# Tuning a nanobody against a DnaB-like N-terminal domain

The target is a DNA helicase DnaB-like N-terminal domain-containing protein from Pseudomonas, and the binder is a 124-residue nanobody. Every structure and binding outcome here comes from computation, not experiment.

Target sequence: MSLLDLVPPHSIEVEQGVIGGLLLDNSAWDLVADMLSAGDFFRRDHRMIYQAIEKLAARGSPIDVVTVFECLDEPDEAGGVG

Starting nanobody: QVQLQESGGGLEQAGDSLRLSCAASGLTSDDYSAGWFRQAPGKEREFVAYIMATGGLTYYTNSVKGRFTISRDNAKNTVYLQMNSLKPEDTAVYYCARRRGVAGVRRESAYDYWGQGTQVTVSS

Predicted structure:
């Protein structure tokens, strides 16, 4: 099942697959970003992770589990994630 | 009332494996992510590993990557830490903890519920 078959997500397992796919292949961001926003994710945790991925991509930073959790650890003017 | 109980600690030799368990009661497992922390004698408690409520992502402190694996069984409301290739520096009391969310996963203050700990001792 390709990453594109999972967009838009409609289950927790599908949401995990989208996030996992982006972490494995950062080049998929160019395609996924046109199709999904954070609000399309059912679970709040997945929305927060997707927002971190958006920030990392905008910065040109690598997207992996380490950078995502470090990004989620950052102070935020809007009161933070989580 | 939320209760967390660690088990599986003991005395091991360097290079051995050990599996810790953390059974929870009084919480809805679908909403709670989990972490393992450890405290060596005379040191501050430190982050070891984190797993999302859904089990989707895991995160580890650098010194345990490739050796330790966090997992969960939500049907049993239990979180595990598989510890392979144990080293003397892994000697500590290991605590499980539960929280909601994904921000600040290394911070003790982000965790709402804590177990009483289980001792792991690794001799050379």
């Amino acid at each position: 099942m390709s990453l594109l078959d999972l967009v838009p997500p409609h289950s927790i397992e599908v949401e995990q697959g989208v996030i996992g796919g982006l972490l494995l292949d950062n080049s998929a961001w160019d395609l996924v970003a046109d199709m999904l926003s954070a609000g399309d994710f059912f679970r709040r945790d997945h929305r927060m992770i997707y927002q971190a991925i958006e920030k990392l991509a905008a910065r040109g930073s690598p997207i992996d589990v380490v950078t995502v959790f470090e990004c989620l650890d950052e102070p935020d003017e809007a009161g933070g994630v989580g | 009332q939320v209760q967390l109980q660690e088990s599986g600690g003991g005395l091991e030799q360097a290079g051995d494996s050990l599996r810790l368990s953390c059974a929870a009661s009084g919480l809805t497992s679908d909403d709670y992510s989990a972490g393992w922390f450890r405290q060596a004698p005379g040191k501050e408690r430190e982050f070891v590993a984190y797993i999302m409520a859904t089990g989707g992502l895991t995160y580890y402190t650098n010194s345990v990557k490739g050796r330790f694996t966090i997992s969960r069984d939500n049907a049993k409301n239990t979180v595990y830490l598989q510890m392979n290739s144990l080293k003397p520096e892994d000697t500590a009391v290991y605590y499980c903890a539960r929280r909601r969310g994904v921000a600040g996963v290394r911070r003790e203050s982000a965790y709402d519920y804590w177990g009483q700990g289980t001792q792991v001792t690794v001799s050379s």

Numbering runs sequentially along each chain rather than following an antibody scheme. Residues belong to the nanobody unless marked as the target's.

The starting design sits on a largely helical surface. In CDR2, Tyr50, Met52, Leu57 and Tyr59 together cover target Leu23, Ile49, Val66 and Phe69, while Thr54 rests against target Ile12 and Arg43. In CDR3, Val102 nestles among target Asp45, Met48, Ile49 and Leu72, and Val105 meets target Phe69. Gly104, Arg106 and Arg107 make polar contacts with target Asp73. From CDR1, the Asp30 backbone hydrogen-bonds to target Arg43. This design is the first running best.

1. p.Thr54Gln/p.Gly55Phe alters CDR2, where Thr54 lies against target Ile12 and Arg43 and Gly55 has no stable contact. In the model, the pair appears to improve binding, and it becomes the running best. Gln54 only grazes the target, but Phe55 settles onto target Gln16 and Ile19, plausibly covering unused surface. Tyr59 gains a hydrogen bond to target Glu70, and Gly104 a backbone one to target Leu72. The Asp30 hydrogen bond and Leu57's contact with target Ile49 disappear.

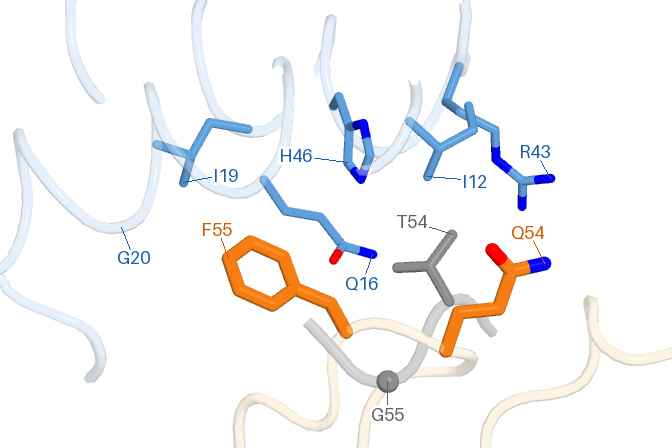
Mutations p.Thr54Gln/p.Gly55Phe near target Ile12, Gln16, Ile19 and Arg43, with old side chains gray, new ones orange and target residues blue. Each close-up shows one of several predicted models, with close polar atoms joined by dashes; only those that persist from model to model count as bonds in the text.

2. p.Asp31Trp/p.Arg107His replaces Asp31 in CDR1, which in the running best forms a salt bridge with target Arg43, and Arg107, which hydrogen-bonds to the target Asp73 backbone. In terms of predicted binding, this makes the nanobody far inferior to the running best. No reliable pose emerges, perhaps because two polar anchors go at once.

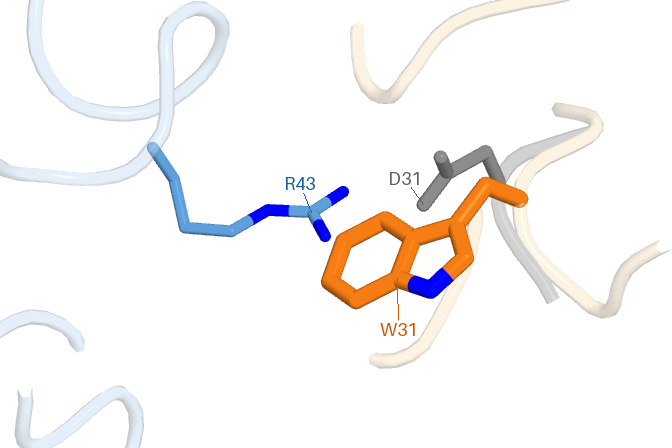
Mutation p.Asp31Trp beside target Arg43, overlaid on the earlier design's pose.

3. p.Asp31Tyr/p.Val102His changes the same aspartate and the valine enclosed by target Asp45, Met48, Ile49, Phe69 and Leu72. Predicted binding is greatly diminished, and the nanobody cannot be placed with confidence. Tyrosine lacks the charge for a salt bridge, and a polar histidine may suit the mostly hydrophobic pocket poorly.

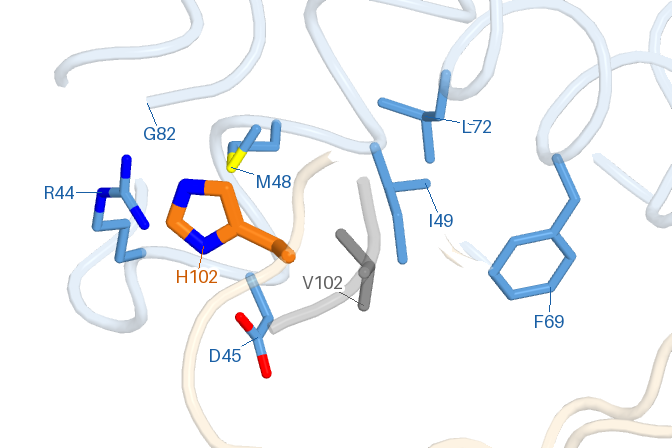
Mutation p.Val102His among target Asp45, Met48, Ile49, Phe69 and Leu72, overlaid on the earlier design's pose.

4. p.Ala103Tyr/p.Glu108Val acts on CDR3, where Ala103 brushes target Met48 and Leu72 and Glu108 has no lasting partner. The computed verdict is a large loss. With no trustworthy pose, contacts cannot show which mutation is responsible.

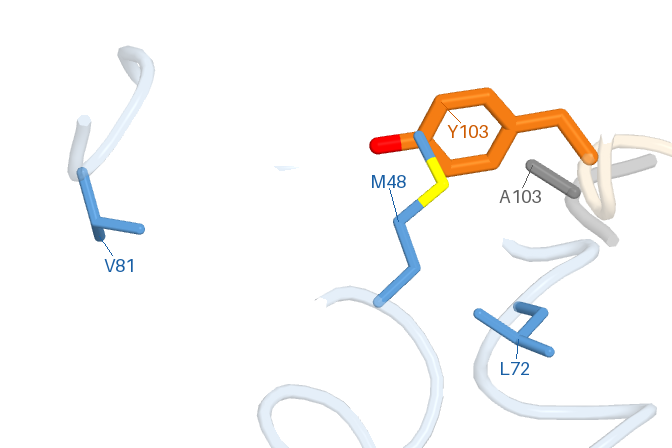
Mutation p.Ala103Tyr near target Met48, Leu72 and Val81.

5. p.Tyr50Asn/p.Tyr59Phe/p.Arg106Glu/p.Arg107Leu changes two tyrosines flanking target Phe69, with Tyr59 also reaching target Val66 and Glu70, and both arginines that hold target Asp73. Here's the deal with this variant: it is predicted to bind much worse, with no dependable pose. Glu106 would set a negative charge beside the target's aspartate, and Asn50 gives up an aromatic ring; either could hurt.

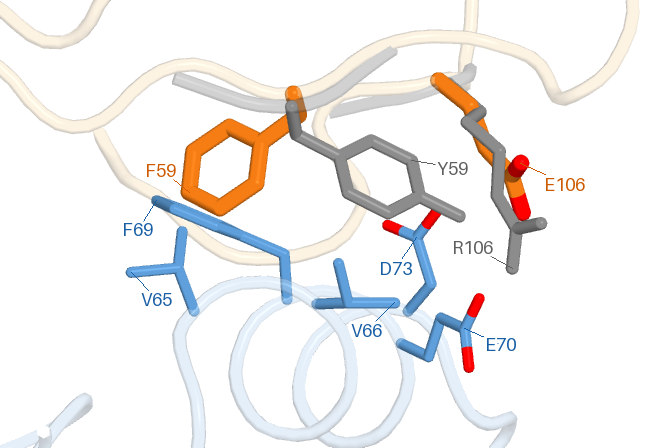
Mutations p.Tyr59Phe/p.Arg106Glu near target Val66, Phe69, Glu70 and Asp73, overlaid on the earlier design's pose.

6. p.Phe55Leu/p.Ala103Gly/p.Gly104Trp/p.Arg107Lys replaces the ring on target Gln16 and Ile19, the lightly touching Ala103, and two residues bonded to the target backbone at Leu72 and Asp73. If these mutations are made, binding is expected to be far poorer. The placement becomes uncertain. Moving a glycine and adding a bulky ring could reshape CDR3, though no single cause is isolated.

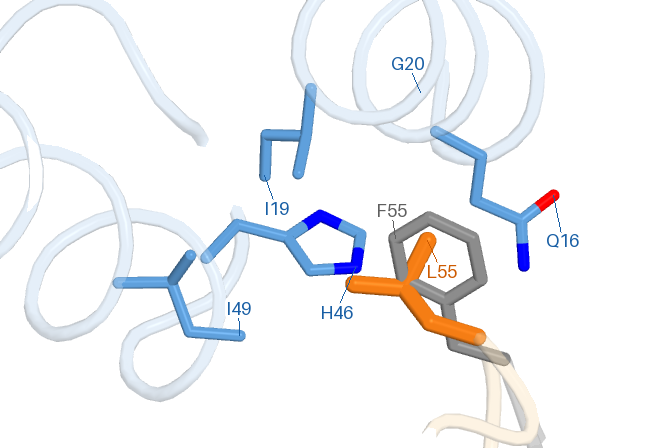
Mutation p.Phe55Leu near target Gln16, Ile19, His46 and Ile49.

7. p.Ser29Asp/p.Ala103Tyr pairs a CDR1 serine that has no stable contact with the alanine at the edge of target Met48 and Leu72. The combination appears to impair predicted binding severely. No convincing pose results, and the few contacts of the original residues offer no explanation.

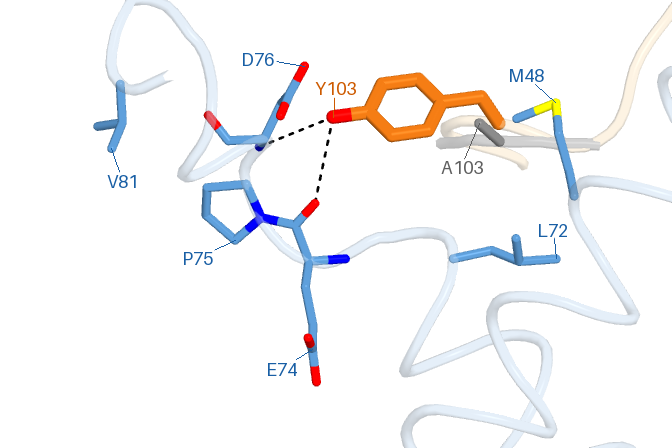
Mutation p.Ala103Tyr near target Met48, Leu72, Glu74 and Val81.

8. p.Asp31His/p.Tyr59Leu/p.Gly101Leu/p.Val102Ile alters the partner of target Arg43, the ring over target Val66, Phe69 and Glu70, a glycine skimming target Asp45, and the pocket valine. For modelled binding, the result is far inferior to the running best. The pose is unresolved, possibly because CDR3 is crowded while a salt bridge and an aromatic contact are removed.

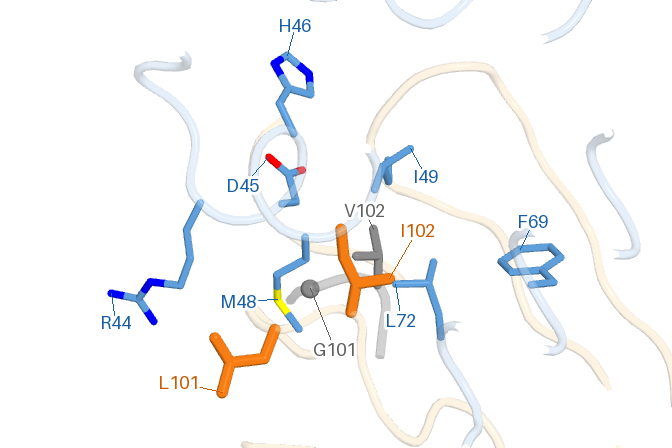
Mutations p.Val102Ile/p.Gly101Leu near target Asp45, Met48, Ile49 and Leu72.

9. p.Ser29Asp/p.Asp30Ser/p.Ala103Tyr changes two CDR1 residues now without stable contacts, plus the alanine beside target Met48 and Leu72. Computed binding is sharply diminished. Tyr103 lies against target Met48, Leu72 and Val81, while Val102 loses target Ile49 and the CDR1 pair stays unengaged. These shifts do not clearly explain so large a drop.

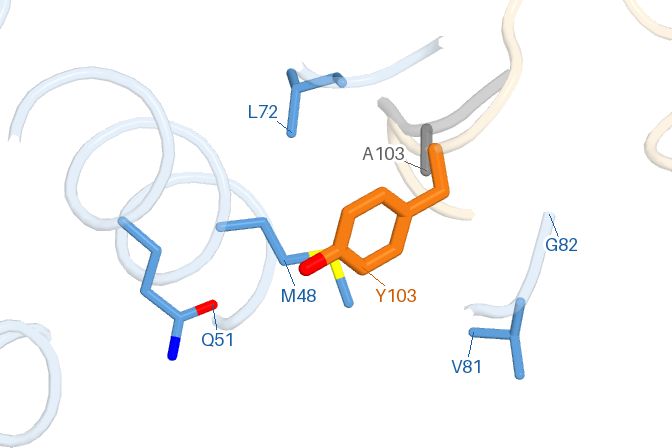
Mutation p.Ala103Tyr near target Met48, Gln51, Leu72 and Val81.

10. p.Asp31Phe/p.Arg107Lys changes the residues linked to target Arg43 and the target Asp73 backbone. The predicted verdict is a heavy loss, without a credible pose. Phenylalanine cannot form the salt bridge, and lysine, though positive, may not reproduce arginine's hydrogen-bonding geometry.

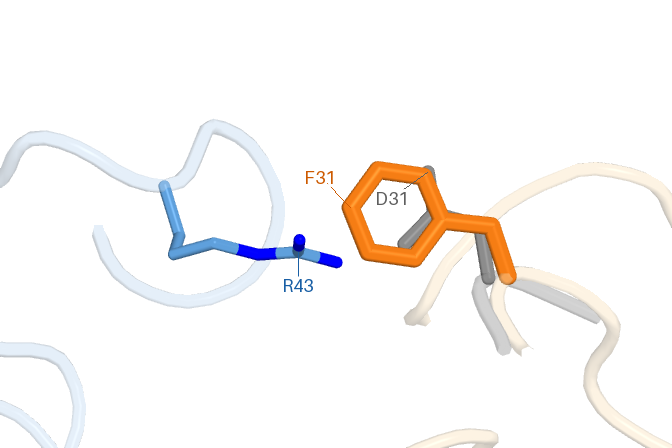
Mutation p.Asp31Phe beside target Arg43, overlaid on the earlier design's pose.

11. p.Gln54Ser/p.Phe55Gly shortens the glutamine that skims target Ile12, Gln16 and Arg43 and removes the ring on target Gln16 and Ile19. This variant is predicted to bind worse. Ser54 hydrogen-bonds to target Gln16, but Gly55 makes no stable contact, and the changes seen elsewhere in mutant 1 reverse. This suggests that filling position 55 matters more than the new hydrogen bond, although both positions change together.

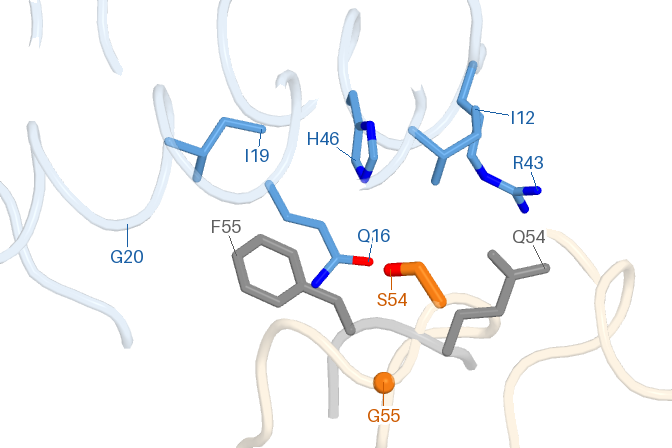
Mutations p.Gln54Ser/p.Phe55Gly near target Ile12, Gln16, Ile19 and Arg43.

12. p.Leu57Met/p.Gly104Tyr/p.Val105Met enlarges or reshapes three residues: Leu57 touches target Leu23 and Phe69, Gly104 bonds to the target Leu72 backbone, and Val105 touches target Phe69. With these mutations, modelled binding is likely to be much poorer. Tyr104 and Met105 add hydrogen bonds around target Asp73, and Tyr104 reaches target Glu74. However, Met57 trades target Leu23 for Val65, Tyr59 loses target Val66, and Val102 loses target Ile49. The new contacts may come at the expense of the overall fit.

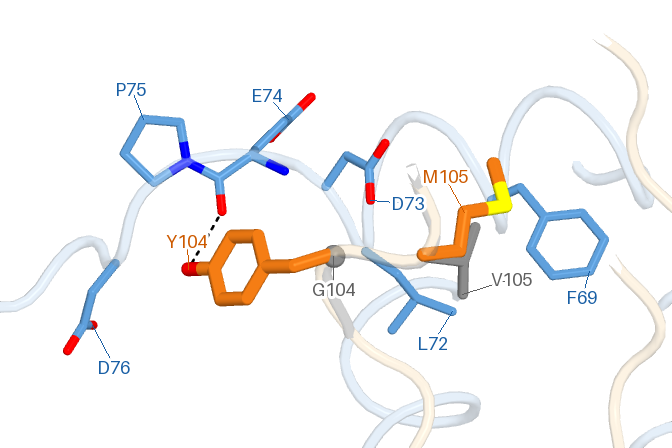
Mutations p.Gly104Tyr/p.Val105Met near target Phe69, Leu72, Asp73 and Glu74.

13. p.Asp30Ser/p.Ala103Tyr/p.Ala110Arg changes two residues with no stable target contact, along with the alanine that brushes target Met48 and Leu72. The trio appears to improve predicted binding and becomes the running best. Tyr103 rests on target Leu72, while Ser30 and Arg110 stay unengaged. Tyr103 also features in mutants 4, 7 and 9, so it cannot take the credit alone. Removing a negative charge and adding a positive one may suit this acidic target from a distance.

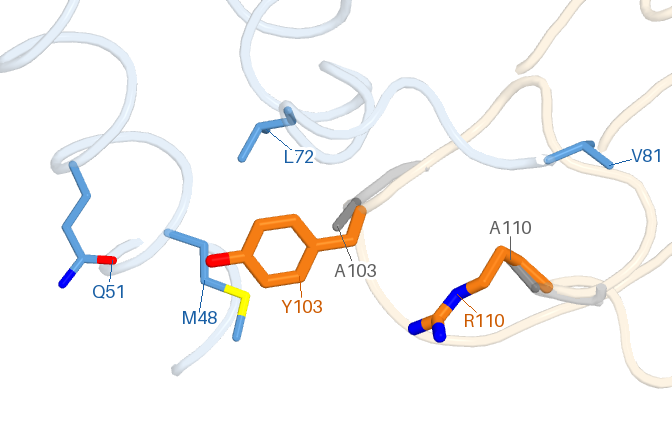
Mutations p.Ala103Tyr/p.Ala110Arg, with target Met48, Gln51, Leu72 and Val81.

14. p.Tyr50Leu/p.Gly101Arg/p.Arg106Lys/p.Arg107Gln replaces a ring on target Phe69, the glycine near target Asp45, and both arginines, each now salt-bridged to target Asp73. The prediction puts this binder far below the running best. No pose is well supported. Lysine and glutamine probably cannot recreate the two-arginine grip, though the other mutations may contribute.

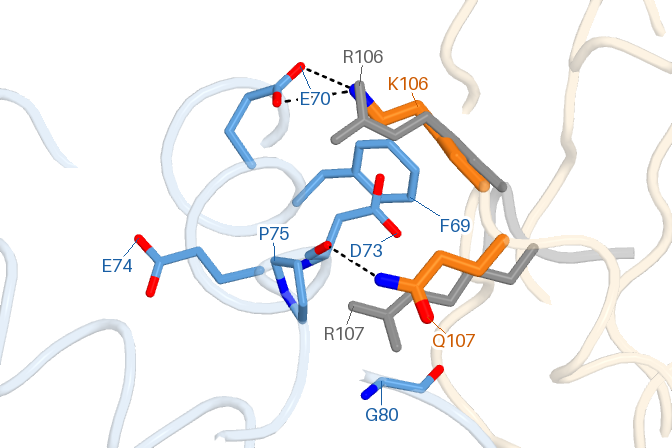
Mutations p.Arg106Lys/p.Arg107Gln near target Phe69, Glu70, Asp73 and Glu74.

15. p.Ser29Asp/p.Tyr50Phe/p.Phe55Met/p.Tyr59Phe changes the unengaged Ser29, the ring on target Gln16 and Ile19, and both tyrosines at target Phe69, including Tyr59 with its hydrogen bond to target Glu70. Predicted binding is enhanced, making this the running best. Phe50, Met55 and Phe59 keep their predecessors' packing partners, and Asp29 touches nothing steadily. The Asp31 salt bridge to target Arg43 reappears, while Val102 loses target Ile49. The rings thus seem to matter more than their hydroxyls, though no single mutation is isolated.

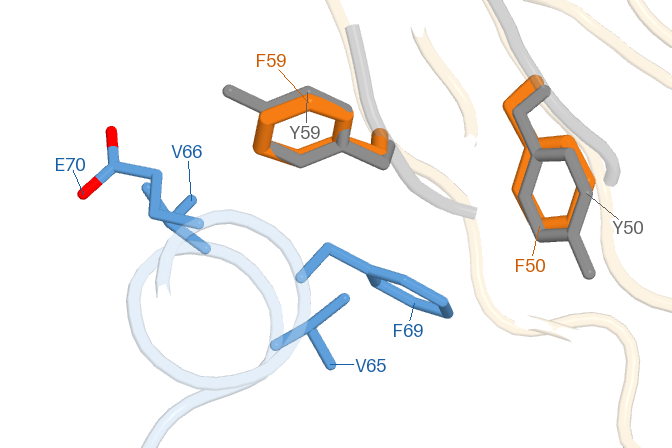
Mutations p.Tyr59Phe/p.Tyr50Phe near target Val65, Val66, Phe69 and Glu70.

16. p.Asp31Ala/p.Phe50Asp/p.Met55Leu replaces the partners of target Arg43, target Phe69, and target Gln16 and Ile19, respectively. The computed verdict is a steep loss, with no reliable placement. Losing the salt bridge and putting a charge against a hydrophobic ring are both plausible causes.

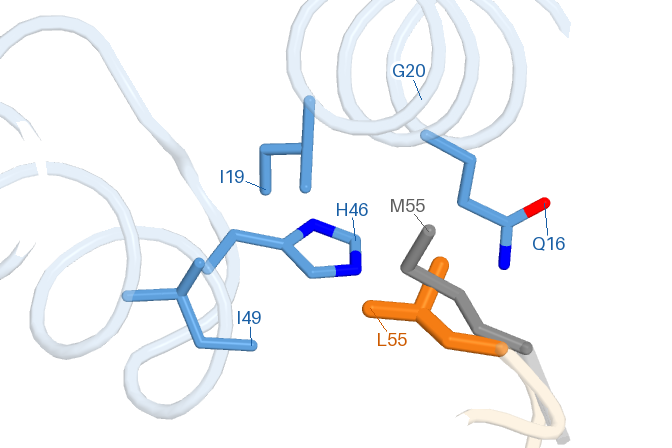
Mutation p.Met55Leu near target Gln16, Ile19, His46 and Ile49, overlaid on the earlier design's pose.

17. p.Phe50Leu/p.Val102Ile changes a ring on target Phe69 and the valine among target Asp45, Met48, Phe69 and Leu72. This variant is expected to bind much worse. Leu50 still touches target Phe69, and Ile102 adds target Ile49. Arg106 gains a salt bridge to target Glu70, but Arg107 loses its bridge to target Asp73. Even conservative hydrophobic swaps may disturb a close fit.

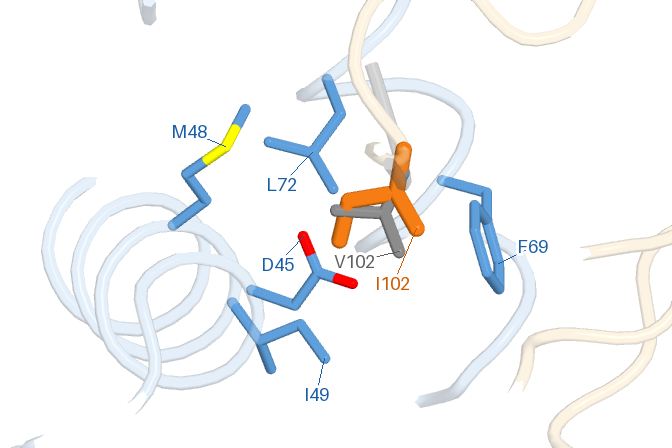
Mutation p.Val102Ile among target Asp45, Met48, Ile49, Phe69 and Leu72.

18. p.Met55Tyr/p.Thr58Ile changes the methionine on target Gln16 and Ile19 and a threonine grazing target Val65. If both are made, binding is predicted to be far poorer. Tyr55 keeps the packing and adds hydrogen bonds to the backbone of target Gln16 and Gly20, while Ile58 remains peripheral. The contacts do not explain the drop; burying the hydroxyl may cost more than its bonds return.

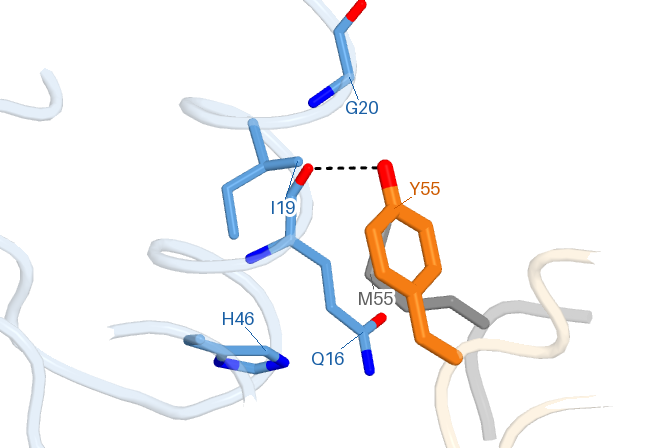
Mutation p.Met55Tyr near target Gln16, Ile19, Gly20 and His46.

The overall best is mutant 15, which also carries forward mutations from mutants 1 and 13. Relative to the start it is p.Ser29Asp/p.Asp30Ser/p.Tyr50Phe/p.Thr54Gln/p.Gly55Met/p.Tyr59Phe/p.Ala103Tyr/p.Ala110Arg. It is predicted to bind far better than the starting design, with a confidently modelled interface.

Final nanobody: QVQLQESGGGLEQAGDSLRLSCAASGLTDSDYSAGWFRQAPGKEREFVAFIMAQMGLTFYTNSVKGRFTISRDNAKNTVYLQMNSLKPEDTAVYYCARRRGVYGVRRESRYDYWGQGTQVTVSS

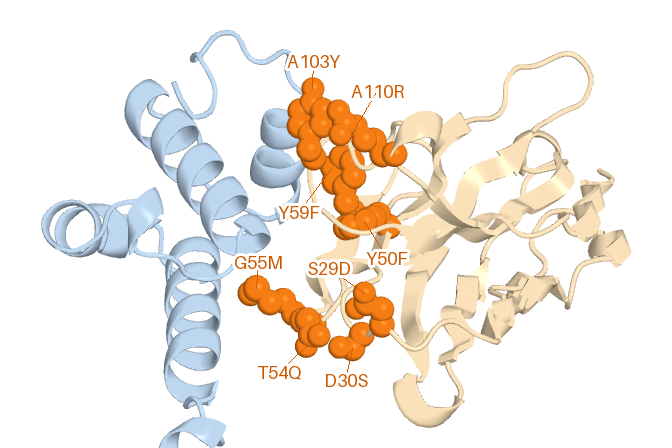
The final complex, with the target pale blue, the nanobody pale orange and side chains that differ from the start as orange spheres.

The predictions favor a hydrophobic center held by charged anchors. Target Phe69 is the hub, surrounded by Phe50, Leu57, Phe59, Val102 and Val105. Aromatic rings are favored at 50 and 59, with no apparent need for hydroxyls, and compact valine at 102. Met52 covers target Ile49, and methionine or phenylalanine at 55 covers target Gln16 and Ile19. Tyr103 can lie on target Met48 and Leu72, though its value depends on the accompanying mutations. At the edges, the models favor Asp31 opposite target Arg43, arginines at 106 and 107 opposite target Asp73, and Gly104 bonded to the target Leu72 backbone.

The predictions disfavor replacing those charged anchors, even arginine with lysine. They also disfavor non-aromatic residues at 50, larger ones at 101, 102 or 104, and glycine, leucine or tyrosine at 55. Because every mutant combines mutations, these are patterns rather than isolated effects, and extra contacts alone do not ensure better predicted binding.